The starting design is a nanobody modelled against a BolA/IbaG family iron-sulfur metabolism protein from Pseudomonadota. Every structure and binding outcome here comes from computation, and none has been measured.

Target: MIADEMQERLRELQPSRLEIIDESEGHRGHGGWREGGETHFRIVIASPQFAGLGRVAQHRLVHRTLGDIVPRIHALALELAES

Starting nanobody: QVQLQESGGGLVEAGGSLRLSCLGSGLRLEYYDAGWFRQAPGKEREFVASISDSGVILNYADSVKGRFTISRDNAKNTVYLQMSSLKPEDTAVYYCAGRRRGLADVWGQGTQVTVSS

In silico complex, binder last:
Amino acid sequence: MIADEMQERLRELQPSRLEIIDESEGHRGHGGWREGGETHFRIVIASPQFAGLGRVAQHRLVHRTLGDIVPRIHALALELAES
Amino acid sequence: QVQLQESGGGLVEAGGSLRLSCLGSGLRLEYYDAGWFRQAPGKEREFVASISDSGVILNYADSVKGRFTISRDNAKNTVYLQMSSLKPEDTAVYYCAGRRRGLADVWGQGTQVTVSS
């Protein structure tokens, strides 16, 4: 699952807040639970590692931390929150 | 025996808000992915929202995105569904469910939400 991989990678930033929302068109998964298409994600993240960084630098840090996950999806929206 | 108990349903005008609660009883919800489902009369039960056991991974049905928010408070052994901008089409019995790897899903008894126009 791409969302699980994102969660594992983003632990490196020691986030005080982390939410990963699959905003893809969904499809029915096992037991009627929804599974996303894993193409469109919104991430809400607050990290102490954002301290002293401007917004562009914060975005770059998150993208770098996700690394090769980013080209595997179609869209990523980041909401950078204060801790 | 009921291991999940929903509350917070009721009658509300269109455009209004409600918060549903799902209390674990005899079961520690912190080990479960949690979800909300709903069923209107004559329709199949449909998925509404889910939140992973960590609280990190969230999913929403297309019909409720931007209007509903799922959350959990493990200290209270409770999962919530905050519903806003309610529509008559949201009228249904809402069920809480828990899913844990290797176990059968656990279901609540449901709480009625009725949205009047």

Residues are numbered sequentially along each chain, with no antibody numbering scheme. The nanobody's CDR2 lies along a target strand, where V56 and L58 make backbone hydrogen bonds with target I20. Beside them, S54 and I57 reach a target helix at A3, D4 and Q7. Target W33 rests against the binder's F37, F47, S50, A97 and R99 and hydrogen-bonds to its D105. Framework E44 and D62 form salt bridges with target R28 and R34, respectively.

Each candidate adds substitutions to the incumbent, the best nanobody so far, and is compared with it.

## Candidate 1

What does I57K+L58I+D105S do? It is a much poorer predicted binder. I57 packed against the target helix, L58 against target E19 and I21, and D105 hydrogen-bonded to target W33. No reliable pose emerges, so the new contacts are unknown.

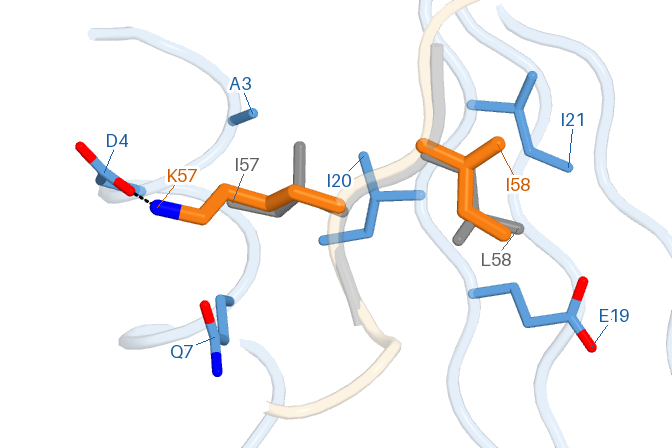
L58I and I57K near target A3, D4 and E19 to I21, with old side chains gray, new ones orange and the target blue. Dashes in these pictures mark polar contacts in a single prediction; the discussion ignores those that don't recur across predictions.

## Candidate 2

How does D33I+I57L+G98R fare? It is expected to be a far weaker binder, with no dependable pose. Binder D33 and G98 only grazed target W33, so bulkier replacements may crowd it, though reshaping I57 could also matter.

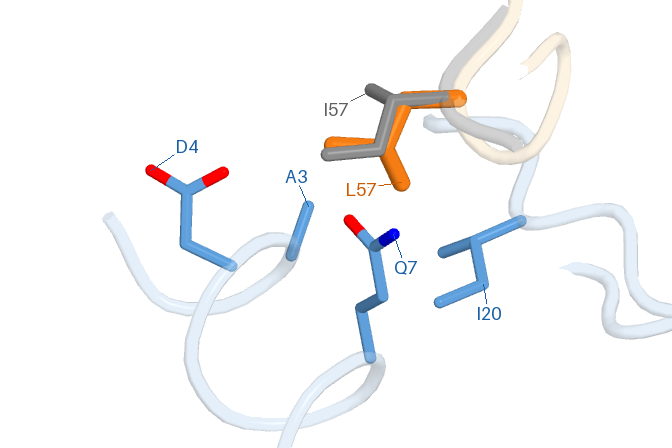
I57L laid onto the incumbent's pose, near target A3, D4, Q7 and I20.

## Candidate 3

What about I57L+R99I? This too is a much poorer predicted binder, and its placement is uncertain. Leucine moves the branch point of a side chain facing the target helix, while isoleucine shortens one that lay against target W33. Either could be responsible.

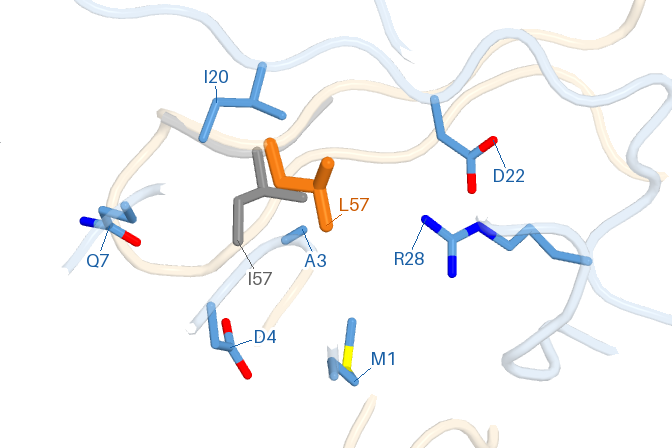
I57L with target A3, D4, Q7 and I20.

## Candidate 4

What follows from D33L+G55Y? A far weaker binder is expected, again without a trustworthy pose. Binder D33 in CDR1 brushed target W33, and G55 brushed target L18. Tyrosine may deny CDR2 a bend that glycine permits.

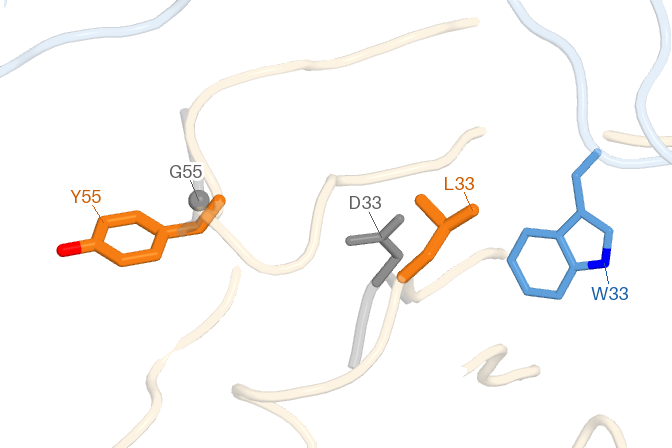
D33L and G55Y with target W33.

## Candidate 5

How does S54T+G98L compare? It is a better predicted binder and becomes the incumbent. Threonine keeps serine's hydroxyl and its hydrogen bond to target Q7, while L98 in CDR3 still only skims target W33. These contacts do not explain the gain.

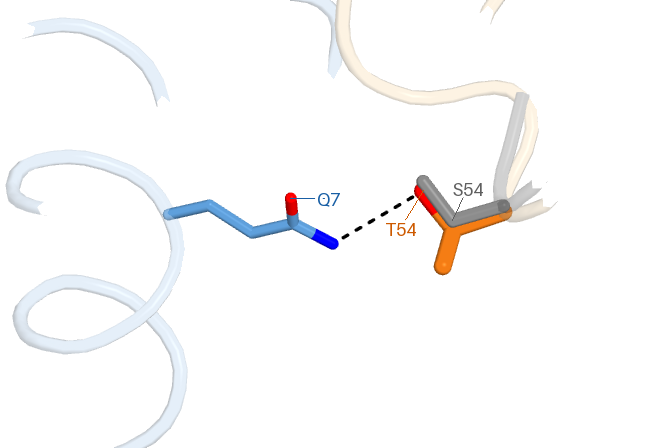
S54T with target Q7.

## Candidate 6

What happens with T54K+G55P? It is expected to be a much weaker binder, and no convincing pose is found. Lysine removes the hydroxyl that bonded to target Q7, and proline restricts a flexible backbone. Either might unsettle CDR2.

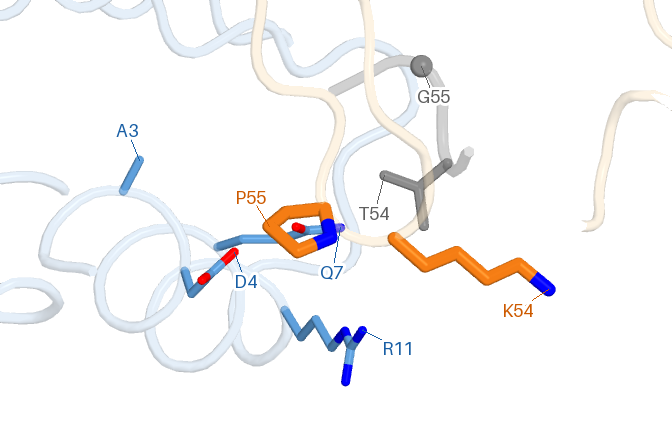
G55P and T54K laid onto the incumbent's pose, near target D4, Q7 and R11.

## Candidate 7

Where does D33W+R99Q+D105Y land? It is a far poorer predicted binder, with its pose unresolved. All three positions bordered target W33, and adding two large rings may overfill that space.

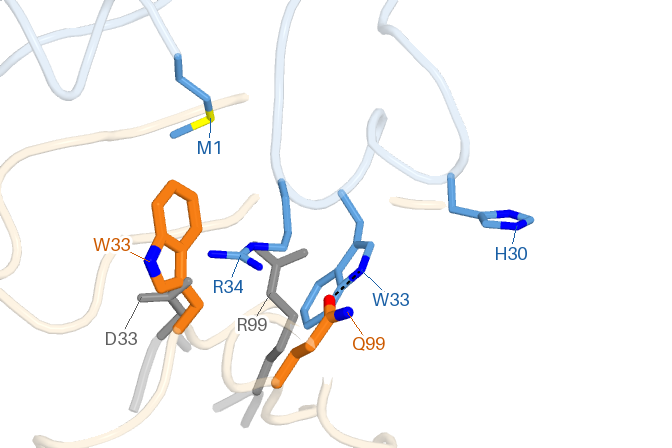
R99Q and D33W with target H30, W33 and R34.

## Candidate 8

What comes of V56F+A97L? The result is expected to be a much weaker binder. F56 keeps valine's backbone bond to target I20 and its packing on Q7 and L18, but stops packing on I20. L97 still meets target W33, now joined by binder D33, yet D105's hydrogen bond and E44's salt bridge disappear. The larger leucine may displace the tryptophan.

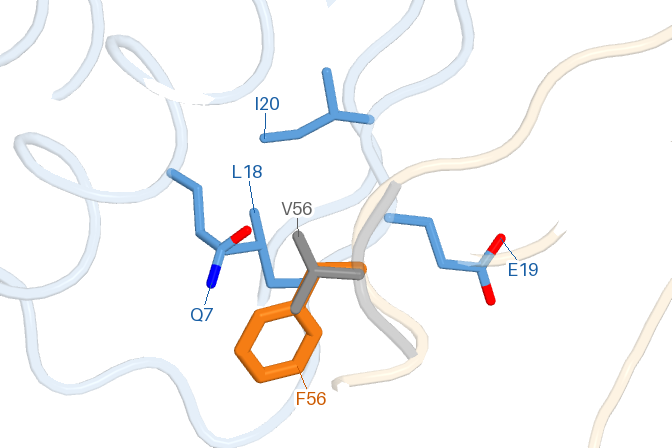
V56F with target Q7, L18, E19 and I20.

## Candidate 9

How does T54Y+D105T do? It is a far poorer predicted binder. Y54 finds no stable contact, and T105 hardly reaches target W33. The hydrogen bonds to target Q7 and W33 are both lost, suggesting that a hydroxyl is little use without suitable reach.

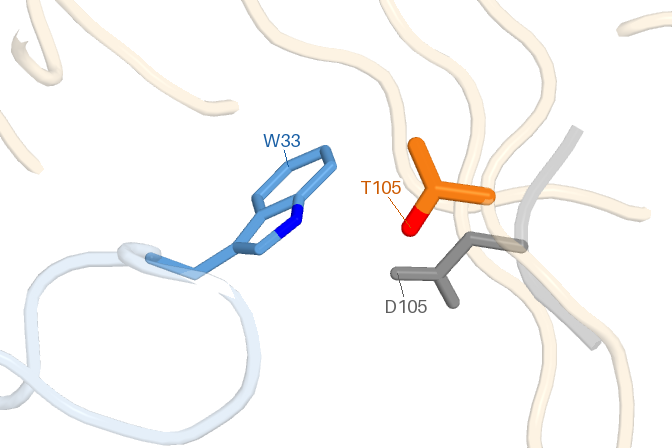
D105T with target W33.

## Candidate 10

What does A34G+N59K bring? It is expected to be a stronger binder and takes over as incumbent. Binder G34, like the alanine, scarcely touches target W33. K59 gives up asparagine's hydrogen bond to target R34 and only brushes D22 and R34. However, binder L58 gains a backbone bond to target D22, and this longer strand pairing may explain the improvement.

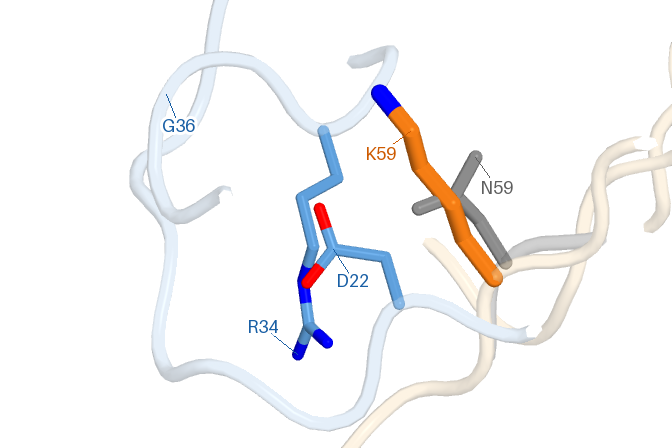
N59K with target D22, R34 and G36.

## Candidate 11

What is the effect of V56F+L98V? It is a poorer predicted binder. F56 again loses packing on target I20 while keeping the backbone bond. V98 remains marginal to target W33, but neighbouring A97 stops packing there, perhaps because CDR3 shifts.

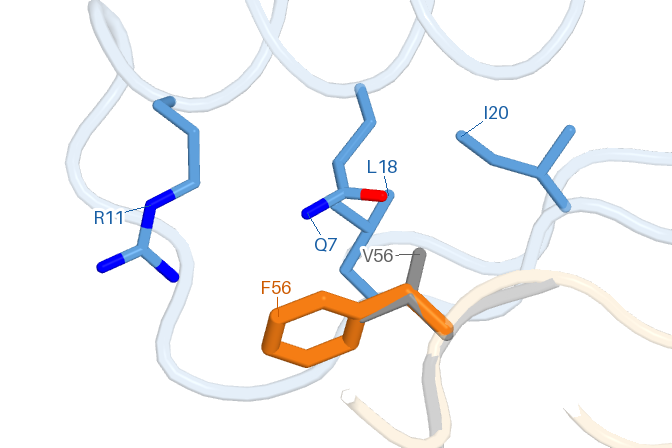
V56F with target Q7, R11, L18 and I20.

## Candidate 12

How does T54I+A97S+D105Q turn out? A much weaker binder is expected. I54 cannot hydrogen-bond to target Q7 through its side chain, and S97 loses most contact with target W33. Q105 trades a hydrogen bond for packing on target G31 and W33, and binder D33 also packs on the tryptophan. The added packing apparently cannot offset the losses.

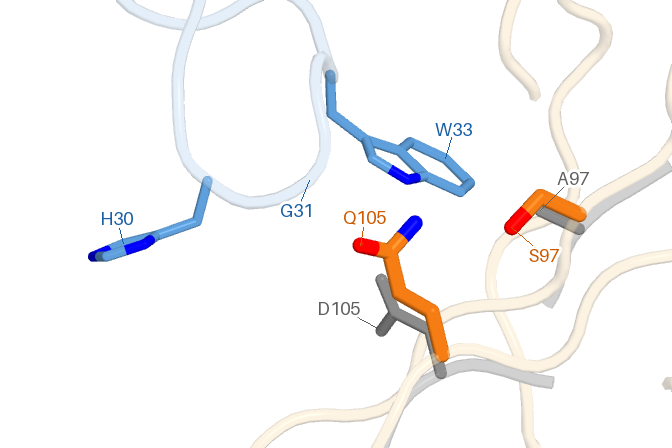
D105Q and A97S with target H30, G31 and W33.

## Candidate 13

What results from S50V+L58G+L98I? It is a far poorer predicted binder and has no credible pose. Glycine removes the side chain covering target E19 and I21 and may loosen the paired strand. The other substitutions put branching close to the backbone near target W33.

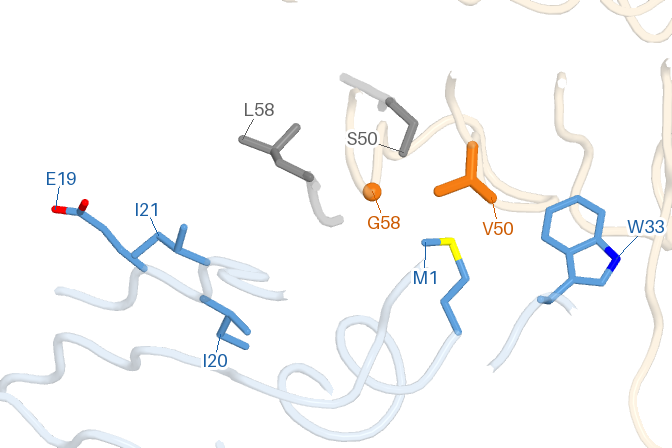
L58G and S50V with target E19, I20, I21 and W33.

## Candidate 14

What does R28A+L58F change? It is about an equal predicted binder, so the incumbent stays. Binder position 28 has no lasting contact either way. F58 preserves leucine's packing and backbone bonds, and T54 gains packing on target Q7. The strand evidently has room for a ring.

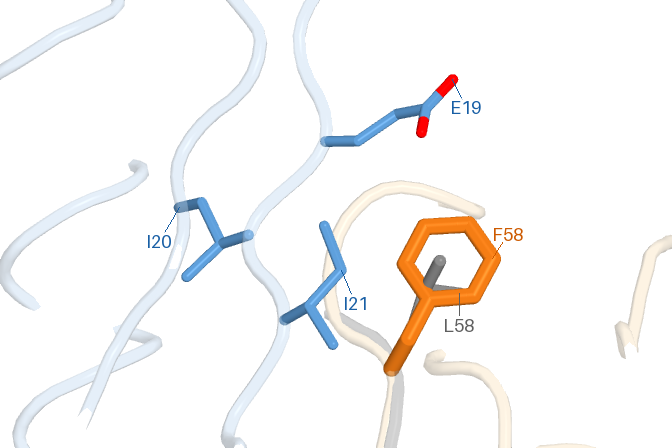
L58F with target E19, I20 and I21.

## Candidate 15

How does G34S+S50N+L58T perform? It is expected to be a far weaker binder. T58 keeps its backbone bonds but no longer packs on target E19 or I21, although K59 now meets target D22. Binder S34 grazes target W33 and N50 packs on it, while F47 loses that contact. Backbone pairing alone seems insufficient.

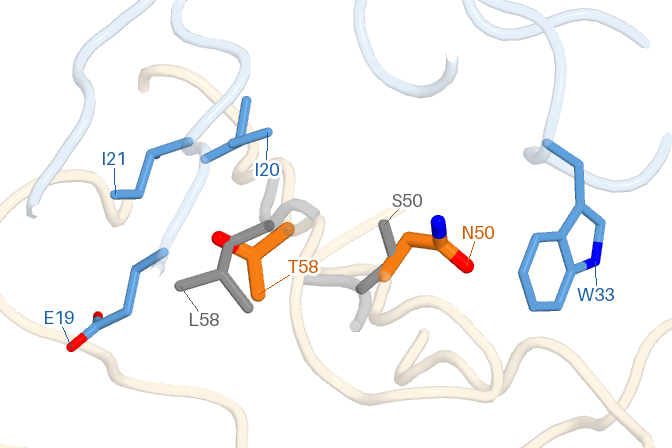
L58T and S50N with target E19, I20, I21 and W33.

## Candidate 16

What happens with E30R+V56F+L58F? It is a better predicted binder and becomes the incumbent. Both rings retain the strand pairing, with F56 against target Q7 and L18 (giving up I20 packing) and F58 against target E19 and I21. T54 gains packing on Q7, while K65 loses its bond to the backbone of target E23.

Binder position 30 makes no regular contact before or after. The rings may work together, or the charge reversal may act indirectly; no candidate separates these possibilities.

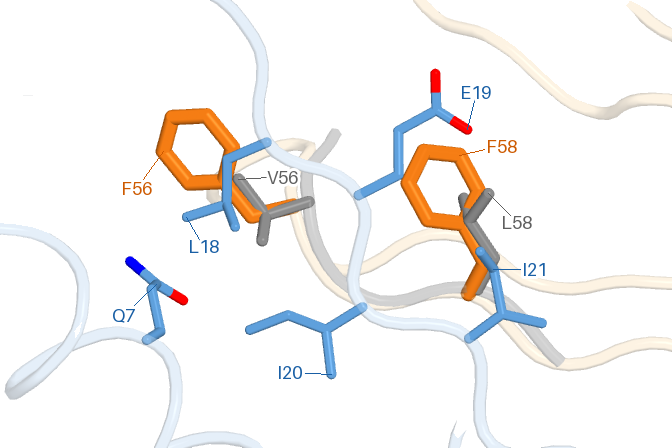
L58F and V56F with target Q7 and L18 to I21.

## Candidate 17

What does F58L+K59N do? Restoring these starting residues gives a poorer predicted binder. L58 loses packing on target I21 and the backbone bond to D22. N59 hydrogen-bonds to target R34, whose backbone K59 had come to bond with. K65 regains target E23's backbone but sits near the similarly charged R34. As in candidate 10, lysine at 59 accompanies the longer pairing.

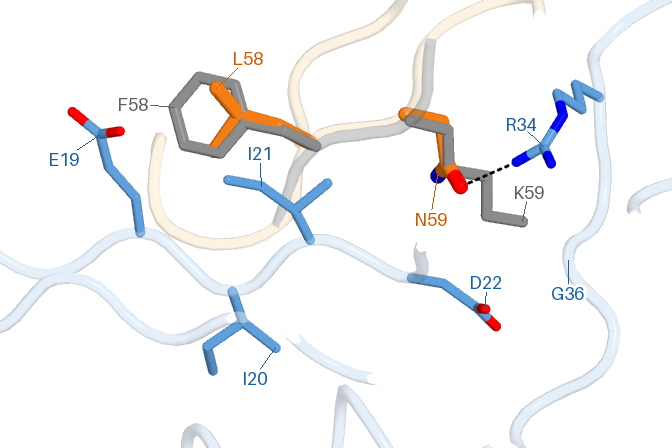
F58L and K59N with target E19 to D22 and R34.

## Candidate 18

How does F56W+F58V fare? It is expected to be a much weaker binder. W56 keeps its contacts and adds target R11, while V58 holds target I21 but loses E19. Backbone pairing survives, and K65 regains its bond to target E23. Valine may cover too little of the strand, or tryptophan may be too bulky.

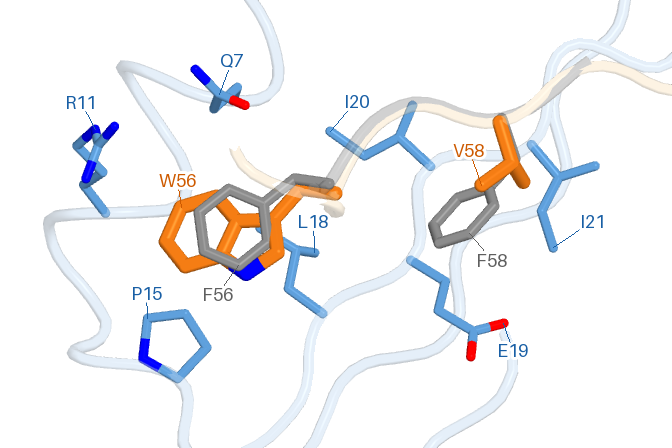
F56W and F58V with target Q7, R11 and L18 to I21.

## What the target asks for

Candidate 16 is the overall best, a far better predicted binder than the start, with a confidently modelled interface. It carries S54T+G98L, A34G+N59K and E30R+V56F+L58F.

Final nanobody: QVQLQESGGGLVEAGGSLRLSCLGSGLRLRYYDGGWFRQAPGKEREFVASISDTGFIFKYADSVKGRFTISRDNAKNTVYLQMSSLKPEDTAVYYCALRRRGLADVWGQGTQVTVSS

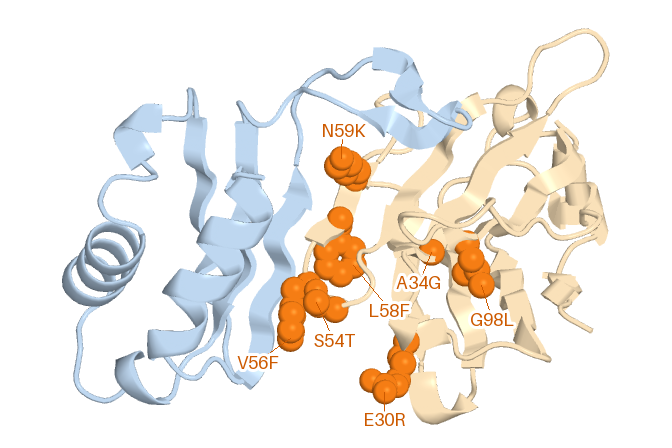
The final complex, with the target pale blue, the binder pale orange and side chains that differ from the start as orange spheres.

The predictions favor a CDR2 that pairs its backbone with target I20 and D22 and covers that strand with hydrophobic side chains. Binder position 58 suits phenylalanine or leucine, with lysine beside it at 59. Position 56 accommodates valine or phenylalanine, though the ring appears in an improvement only alongside R30 and F58. Toward the target helix, the better designs keep a small hydroxyl at 54 for Q7, glycine at 55 and isoleucine at 57.

Around target W33, the predictions favor keeping the binder's F37, F47, small S50 and A97, long R99 and hydrogen-bonding D105. Framework E44 and Y60 hold target R28 and R34.

The changes to avoid are small or beta-branched residues at 58, loss of the short polar side chain at 54, replacement of D105, and extra bulk at binder positions 33, 50 or 97. Each was tested alongside other substitutions, so these cautions are inferences from patterns in the predictions.